The binder covers an exposed stretch of β-strand on a Bacillus spore coat protein, along with nearby loops and the edge of a helix. The surface is rich in acidic side chains, with an aromatic patch of phenylalanine and tryptophan toward one end.

Target sequence: MEQEKIDILAETLLLEVITQKVEMIEQLPIMLKGIDYLNGWAEVISKTTECEIFESDAPSVMNFFTVGEKVLIELEMPCLISTWQNREQLLRITTTVKAKCLVSHAEVFDWNNMNKIELLNRQKDVQFVELNYIDTECDDIRAY

Starting binder sequence: MTPQQRARLEHTEQRLRELREMARRDPEGQAQVAEREAIFEEIRDALLNGEIDHAEFKKRIQALQRKNWKLAKRLSQ

In silico complex, binder last:
Amino acid sequence: MEQEKIDILAETLLLEVITQKVEMIEQLPIMLKGIDYLNGWAEVISKTTECEIFESDAPSVMNFFTVGEKVLIELEMPCLISTWQNREQLLRITTTVKAKCLVSHAEVFDWNNMNKIELLNRQKDVQFVELNYIDTECDDIRAY
Amino acid sequence: MTPQQRARLEHTEQRLRELREMARRDPEGQAQVAEREAIFEEIRDALLNGEIDHAEFKKRIQALQRKNWKLAKRLSQ
Repeated sequence: MEQEKIDILAETLLLEVITQKVEMIEQLPIMLKGIDYLNGWAEVISKTTECEIFESDAPSVMNFFTVGEKVLIELEMPCLISTWQNREQLLRITTTVKAKCLVSHAEVFDWNNMNKIELLNRQKDVQFVELNYIDTECDDIRAY
Repeated sequence: MTPQQRARLEHTEQRLRELREMARRDPEGQAQVAEREAIFEEIRDALLNGEIDHAEFKKRIQALQRKNWKLAKRLSQ
């Protein structure tokens, strides 16, 4: 697999899949693990109804390995995330997503004609082998 | 307009003001900021006119913010 093709895959398919994953509420306790617990993150997490990425870089490919018809891609994606209880903003979180994604059928992907329908059809081919958050900080806690 | 949409617009507008300040002595950077400001206005107008829904607004504003992130990195070098 050529580096250029892996970068395109990361900036298109993987960007979408990672964004959807990171915005899941279930990721919030994982993201906040290891941050200062003096503020009672459990209560904030339980109140949260929505998480949104406000700003991010494109995923940077750190390494990749071809295994048969699959490719394992290691990447990083810096993000700024806002959390909400309904219409009330709760937290602003800065973090870097570190992921290892295993992508099936990578060699048959049409790199020149990425469109929304094709992207949706290929999201099922992405498996997270690892998903971690590093350098996580909370900038603002306005719910208090 | 929802509070989430308002918050995204305000955040992006503040980011654009920061980029303009960073580019104040960089004519190429100034042109790049102007392009991003035009895209921002298009997105805001489309949302306010009911031409795009929340999902489309979110996709467009996130894409603009990725362009803004890249520009900030170049201007800080």

The binder is a helical miniprotein of 77 residues. Its first helix lies across the target's Phe54 and Trp84, while its third runs past the target's Glu23 and Asp57, and both reach Glu55. Every structure here, and every gain, loss or tie, comes from calculation rather than experiment. Each variant is built on, and compared with, the best design so far, called the incumbent. Swaps are always in the binder.

## Gln62 to Arg

Swapping Gln62 for Arg gives a poorer predicted binder. The glutamine, on helix 3, hydrogen-bonds to the target's Glu23 and to the backbone of its Ile53. Arginine forms a salt bridge with Glu23 but lets go of the backbone. The binder's Lys58 also moves from Glu23 to the target's Glu52, and its His11 and Gln65 lose contacts. The new charge pair apparently does not cover these costs.

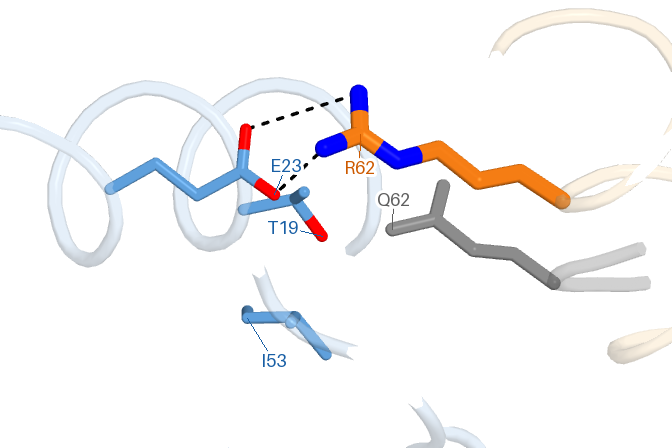
Gln62 to Arg near Thr19, Glu23 and Ile53, with the old side chain in gray, the new one in orange and target residues in blue. The close-ups each come from a single predicted structure, whose polar contacts are dashed; the text follows the consensus of the predictions, so the two can differ.

## Arg17 to Asn

Arg17 to Asn is predicted to be harmful. Neither side chain at this helix 1 position has a lasting contact with the target, so direct contacts don't explain the result. Elsewhere, Pro3 picks up the target's Trp84, while Gln65 and Arg66 slip off its Glu55 and Asp57. Asparagine's low helix propensity or the lost positive charge could be responsible.

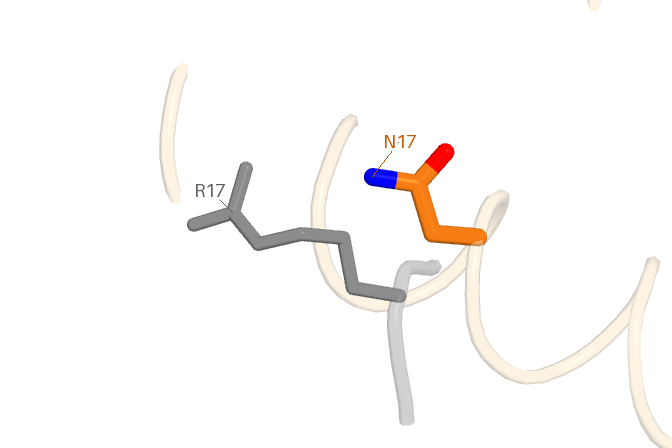
Arg17 to Asn, with no target residue near enough to draw.

## Arg66 to His

With Arg66 changed to His, the design comes out far behind in the prediction. The arginine reaches from helix 3 to lie against the target's Leu15 and Asp57; with histidine, the binder has no reliable placement. A short, mostly neutral ring is probably a poor substitute for a long cation beside an acidic loop.

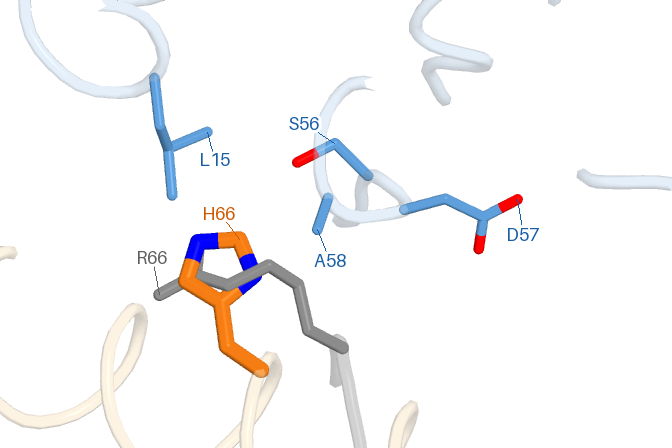
Arg66 to His beside the target's Leu15, Ser56, Asp57 and Ala58.

## Lys58 to His

The Lys58 to His variant is predicted to bind much more weakly. The lysine, early in helix 3, forms a salt bridge with the target's Glu23. Histidine has less reach and usually no charge, which may be why the model no longer settles on a binding position.

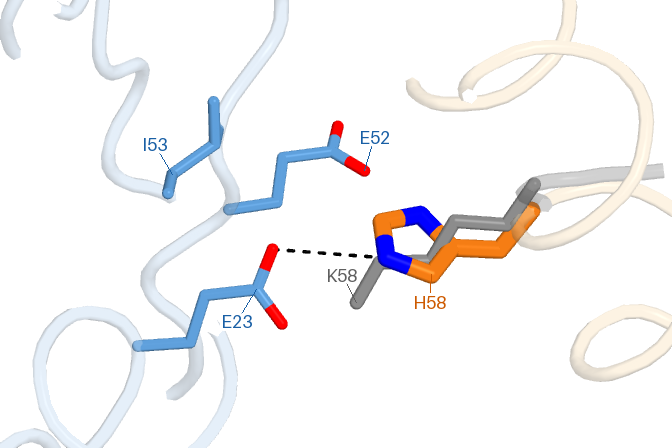
Lys58 to His near the target's Glu23, Glu52 and Ile53.

## Swaps at 4, 8, 62 and 69

Gln4 to Val, Arg8 to Asn, Gln62 to Lys and Trp69 to Lys together are predicted to be very harmful. In the incumbent, Gln4 hydrogen-bonds to the target's Glu50 and Asn86 backbone, Arg8 pairs with its Glu52, and both Arg8 and Gln62 hold the backbone of its Ile53. Trp69 covers the target's Glu55 to Asp57 and Pro78. With both helices disturbed, no dependable complex emerges, and no single swap can be blamed.

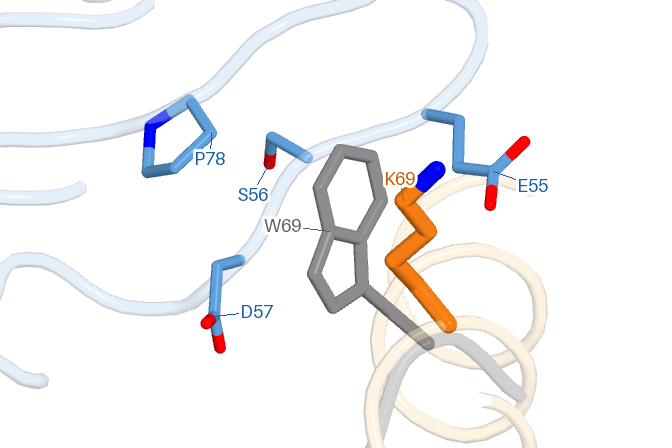
Trp69 to Lys, overlaid on the earlier design's pose, by the target's Glu55, Ser56, Asp57 and Pro78.

## Arg15 to Asn

Changing Arg15 to Asn makes a far poorer predicted binder. The arginine ties helix 1 to the target's Glu55 through a salt bridge, and without it the binder's position becomes uncertain. Asparagine is neutral and much shorter, so it likely cannot stand in for that pairing.

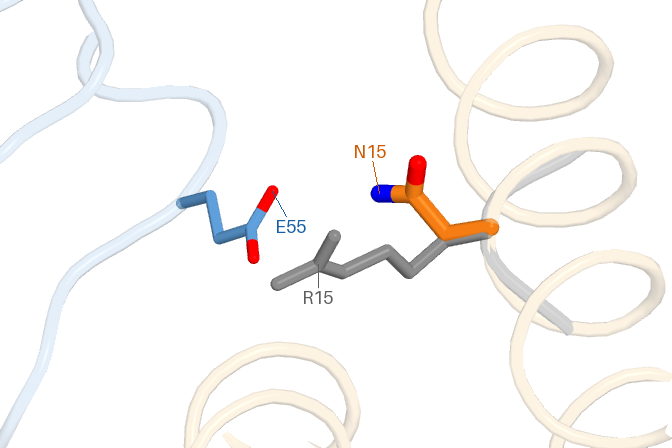
Arg15 to Asn, overlaid on the earlier design's pose, opposite the target's Glu55.

## Gln65 to Gly

Gln65 to Gly comes out ahead in the prediction. The glutamine on helix 3 rests against the target's Glu55, whereas glycine only grazes Glu55 and Ser56. The binder's His11 also loses its hydrogen bond to the target's Arg92. Nothing in these contacts accounts for a gain, and glycine usually destabilizes helices, but removing the side chain may ease crowding around Glu55. This variant becomes the incumbent.

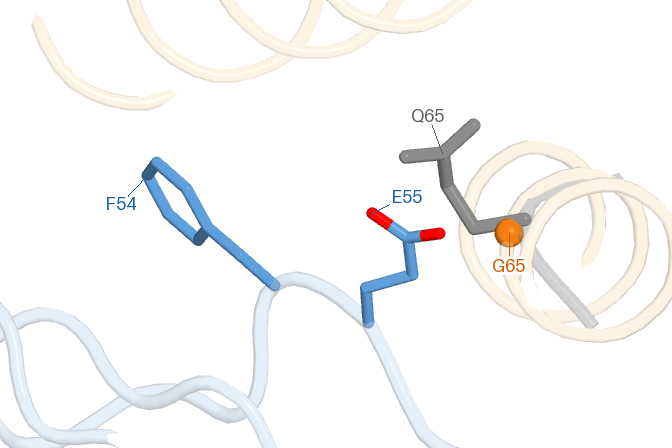
Gln65 to Gly next to the target's Phe54 and Glu55.

## Swaps at 7, 56, 62 and 68

A variant combining Ala7 to Leu, Glu56 to Leu, Gln62 to Leu and Asn68 to Thr is predicted to bind worse. Leu7 meets the target's Phe54 and Trp84, just as alanine does. Positions 56 and 68 give up marginal contacts with the target's Lys116 and Glu55. Leu62 leans on the target's Ile53 but cannot hydrogen-bond to its backbone or to Glu23. That loss is a plausible cause, though the swaps cannot be separated.

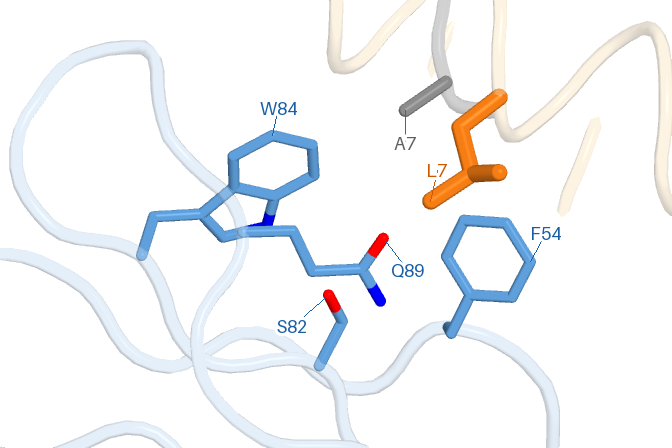
Ala7 to Leu among the target's Phe54, Ser82, Trp84 and Gln89.

## Trp69 to Arg

Trp69 to Arg is predicted to bind more tightly. The tryptophan, late in helix 3, spreads over the target's Glu55, Ser56, Asp57, Pro78 and Cys79. Arginine gives up Pro78 and Cys79, stays against Glu55 and Ser56, and forms salt bridges with both Glu55 and Asp57. The binder's Pro3, His11 and Arg66 gain contacts too. Matching the charge of this acidic spot seems worth more than covering it with a large ring. Arg69 joins Gly65 in the incumbent.

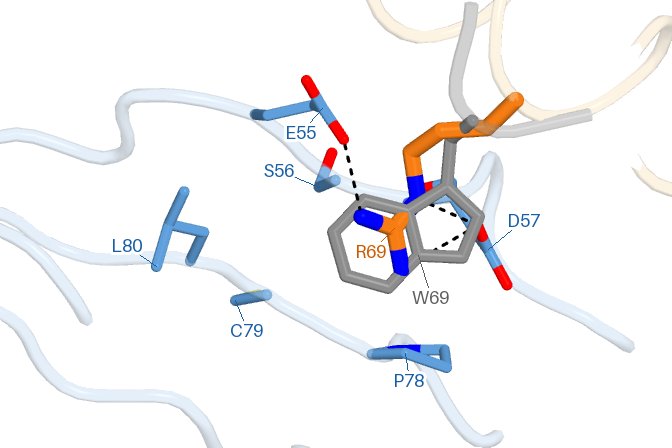
Trp69 to Arg by the target's Glu55, Ser56, Asp57, Pro78, Cys79 and Leu80.

## Swaps at 2, 3, 8 and 73

Thr2 to Ile, Pro3 to Thr, Arg8 to Ser and Lys73 to Ser leave the design far behind in the prediction. Position 2 stays clear of the target, and Thr3 keeps proline's contacts with the target's Trp84 and Arg87. Ser8, however, only brushes the target's Phe54, where arginine lies along it, pairs with Glu52 and hydrogen-bonds to the strand's backbone. Ser73 drops the salt bridge to the target's Asp57. The serines are the likeliest culprits, although neither is tested alone.

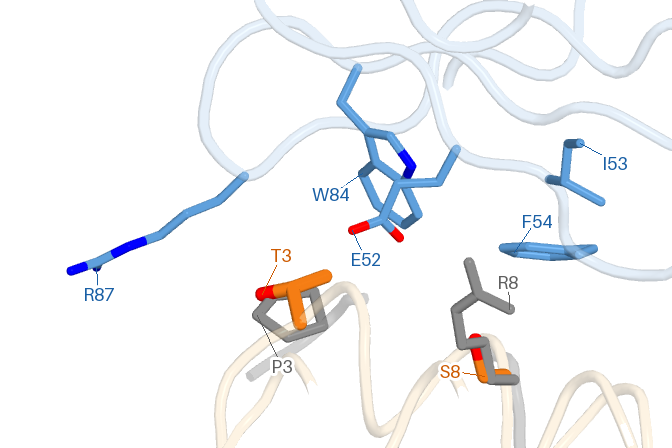
Arg8 to Ser and Pro3 to Thr against the target's Glu52, Ile53, Phe54, Trp84 and Arg87.

## Pro3 to Val

Pro3 to Val is predicted to be harmless, with no clear benefit either. At the start of helix 1, valine sits against the target's Trp84 and Arg87 as proline does. Either small nonpolar side chain seems adequate, and the incumbent stays.

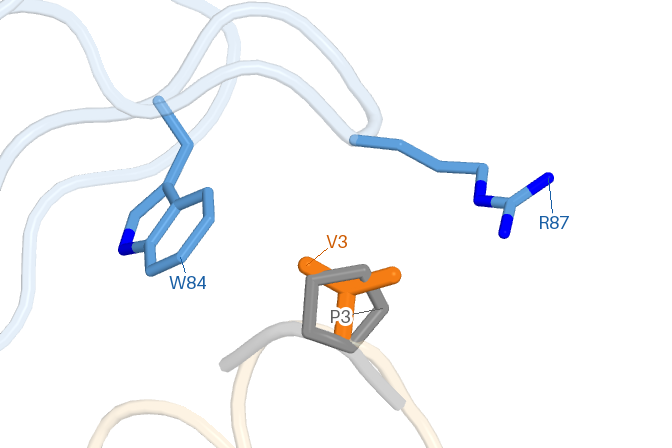
Pro3 to Val beside the target's Trp84 and Arg87.

## Swaps at 2, 4, 15 and 58

Thr2 to Leu, Gln4 to Thr, Arg15 to Leu and Lys58 to Gln yield a much poorer predicted binder. The model cannot place it with any certainty. The swaps shorten Gln4, which reaches the target's Glu50, Trp84 and Asn86, and remove the charges that pair with its Glu55 and Glu23. The result fits the earlier single swaps at 15 and 58, without showing which change matters most here.

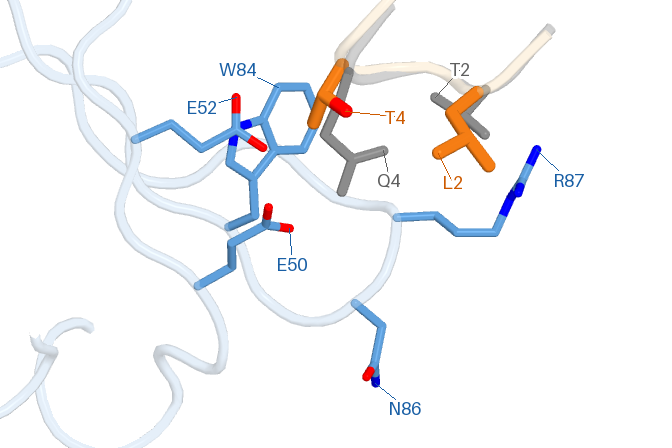
Gln4 to Thr and Thr2 to Leu, overlaid on the earlier design's pose, near the target's Glu50, Glu52, Trp84, Asn86 and Arg87.

## Swaps at 3, 4, 8 and 62

Together, Pro3 to Val, Gln4 to His, Arg8 to Tyr and Gln62 to Arg are predicted to be helpful. Val3 touches the target's Arg87 but leaves Trp84. His4 keeps the target's Trp84 and Asn86 backbone while losing Glu50. Tyr8 lies on the target's Glu52 and Phe54 and still hydrogen-bonds to the Ile53 backbone, though the salt bridge and the bond to Phe54's backbone are gone. Arg62 pairs with the target's Glu23 and this time also holds the Ile53 backbone. The binder's Lys58 shifts from Glu23 to Glu52, and its His11 gains the target's Leu80.

Arg62 alone was unfavorable in the starting design, so context appears to matter. Perhaps replacing Arg8 frees the target's Glu52 for Lys58, leaving Glu23 to Arg62. No swap can take sole credit, and all four pass into the incumbent.

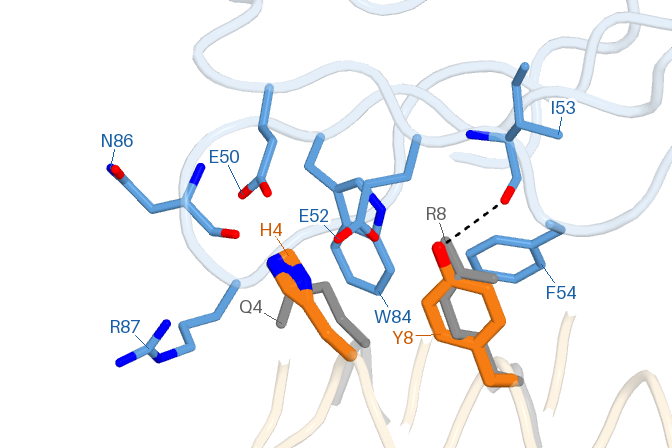
Gln4 to His and Arg8 to Tyr along the target's Glu50, Glu52, Ile53, Phe54, Trp84, Asn86 and Arg87.

## Arg62 to Phe

Replacing Arg62 with Phe is predicted to weaken binding greatly. The ring lies along the target's Ile53 to Ser56, but it can form neither the salt bridge to Glu23 nor the backbone hydrogen bond. The binder's His11 also loses its snug fit against the target's Glu55 and Leu80. Broader contact apparently cannot replace polar anchoring here.

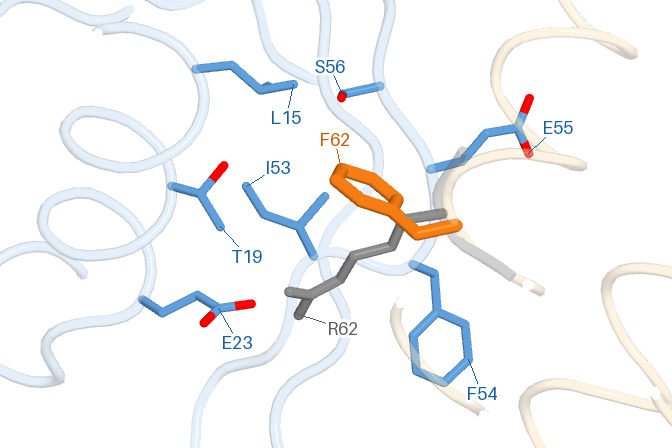
Arg62 to Phe among the target's Leu15, Thr19, Glu23 and Ile53 to Ser56.

## Swaps at 7, 66, 69 and 73

Ala7 to Lys, Arg66 to Tyr, Arg69 to Phe and Lys73 to Glu are predicted to bind far worse as a set. No trustworthy arrangement of the complex is found. The helix 3 swaps strip the positive charge from around the target's Asp57 and put a negative one beside it, while Lys7 brings a long, charged chain to the target's Phe54 and Trp84. Any of these could contribute.

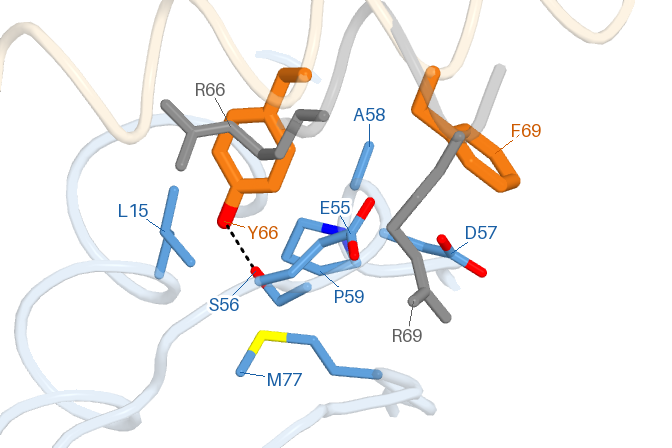
Arg66 to Tyr and Arg69 to Phe near the target's Leu15, Glu55 to Pro59 and Met77.

## Arg66 to Tyr

On its own, Arg66 to Tyr is predicted to be very harmful. Tyrosine stays against the target's Asp57 and Ala58 but misses Leu15, which arginine reaches. As with histidine, a ring seems unable to supply the flexible length and charge that suit this site. This swap could explain much of the previous variant's drop.

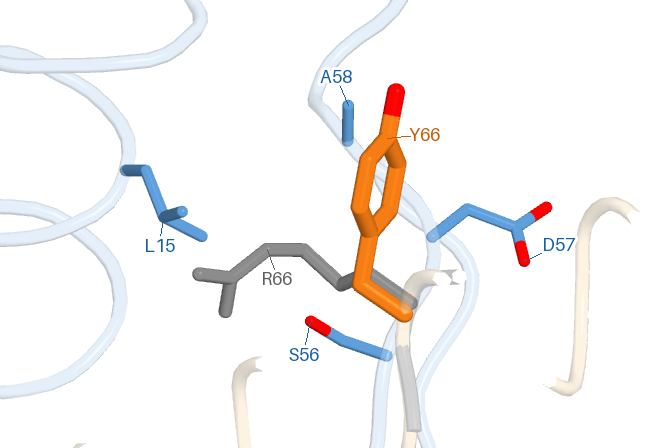
Arg66 to Tyr facing the target's Leu15, Ser56, Asp57 and Ala58.

## Swaps at 11, 15, 62 and 73

His11 to Tyr, Arg15 to Tyr, Arg62 to Asn and Lys73 to Glu come out far behind in the prediction, with no well-defined binding position. In the incumbent, His11 nestles among the target's Phe54, Glu55 and Leu80 and hydrogen-bonds to Glu55. The other replaced residues form salt bridges with the target's Glu55, Glu23 and Asp57. Losing these charges together is a likely cause, so little can be said about Tyr11 itself.

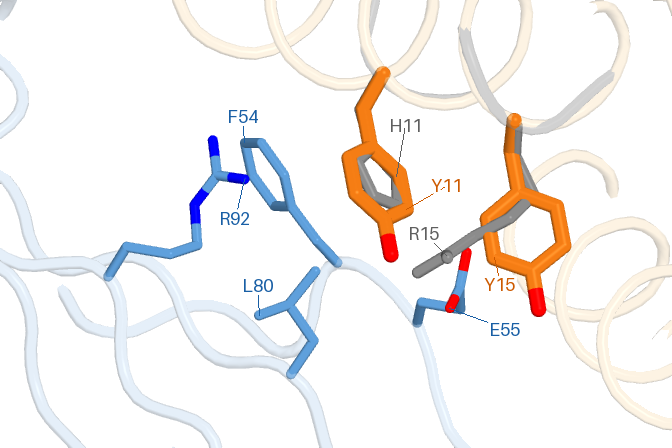
His11 to Tyr and Arg15 to Tyr, overlaid on the earlier design's pose, by the target's Phe54, Glu55, Leu80 and Arg92.

## Arg62 to Lys

The Arg62 to Lys variant is predicted to bind much more weakly. Lysine keeps both the salt bridge to the target's Glu23 and the hydrogen bond to its Ile53 backbone, and the only loss is between the binder's His11 and the target's Leu80. The contacts do not explain so large a drop. Arginine's broad guanidinium group may span the two partners with better geometry than a single amine can.

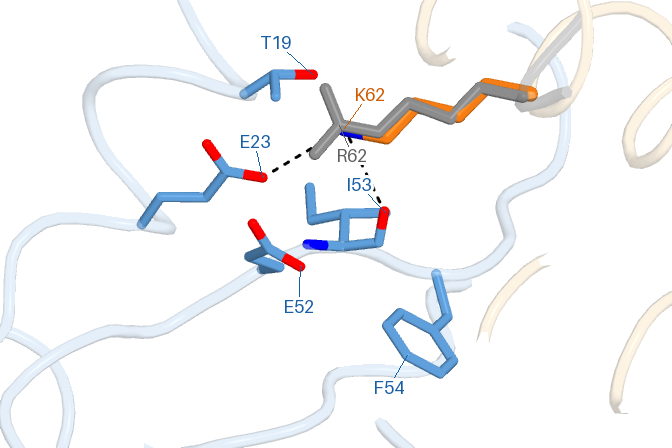
Arg62 to Lys near the target's Thr19, Glu23, Glu52, Ile53 and Phe54.

## What this target wants

The best design overall carries Pro3 to Val, Gln4 to His, Arg8 to Tyr, Gln62 to Arg, Gln65 to Gly and Trp69 to Arg. It is predicted to bind far better than the starting design, with a confidently modelled interface.

Final binder sequence: MTVHQRAYLEHTEQRLRELREMARRDPEGQAQVAEREAIFEEIRDALLNGEIDHAEFKKRIRALGRKNRKLAKRLSQ

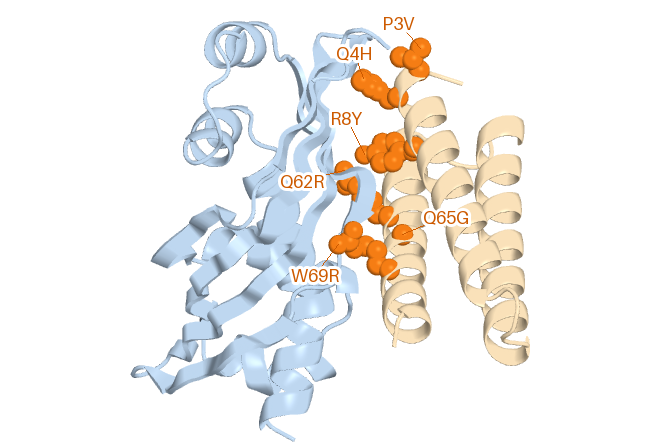
The final complex, with the target in pale blue, the binder in pale orange and side chains that differ from the start as orange spheres.

The predictions favor long, positively charged side chains facing the target's acids. The binder's Arg15 pairs with Glu55, Lys58 with Glu52, Arg62 with Glu23, Arg69 with Glu55 and Asp57, and Lys73 with Asp57, while Arg66 stretches from the target's Leu15 to its Asp57 loop. Single swaps support positions 15, 58, 66 and 69; the case for 73 rests on combined swaps. At 62, arginine is favored over lysine and phenylalanine in a design where it also bonds to the target's Ile53 backbone. At 65, glycine is preferred to glutamine.

On helix 1, the favored design covers the target's Phe54 and Trp84 with His4, Ala7, Tyr8 and His11, and uses positions 4 and 8 to hydrogen-bond to the target's backbone. Position 3 accepts proline or valine.

The predictions argue against replacing the basic anchors with short, aromatic or acidic residues, and against trading hydrogen bonds at 62 for nonpolar contact. They also suggest leaving Arg17 in place, even though it lies away from the interface.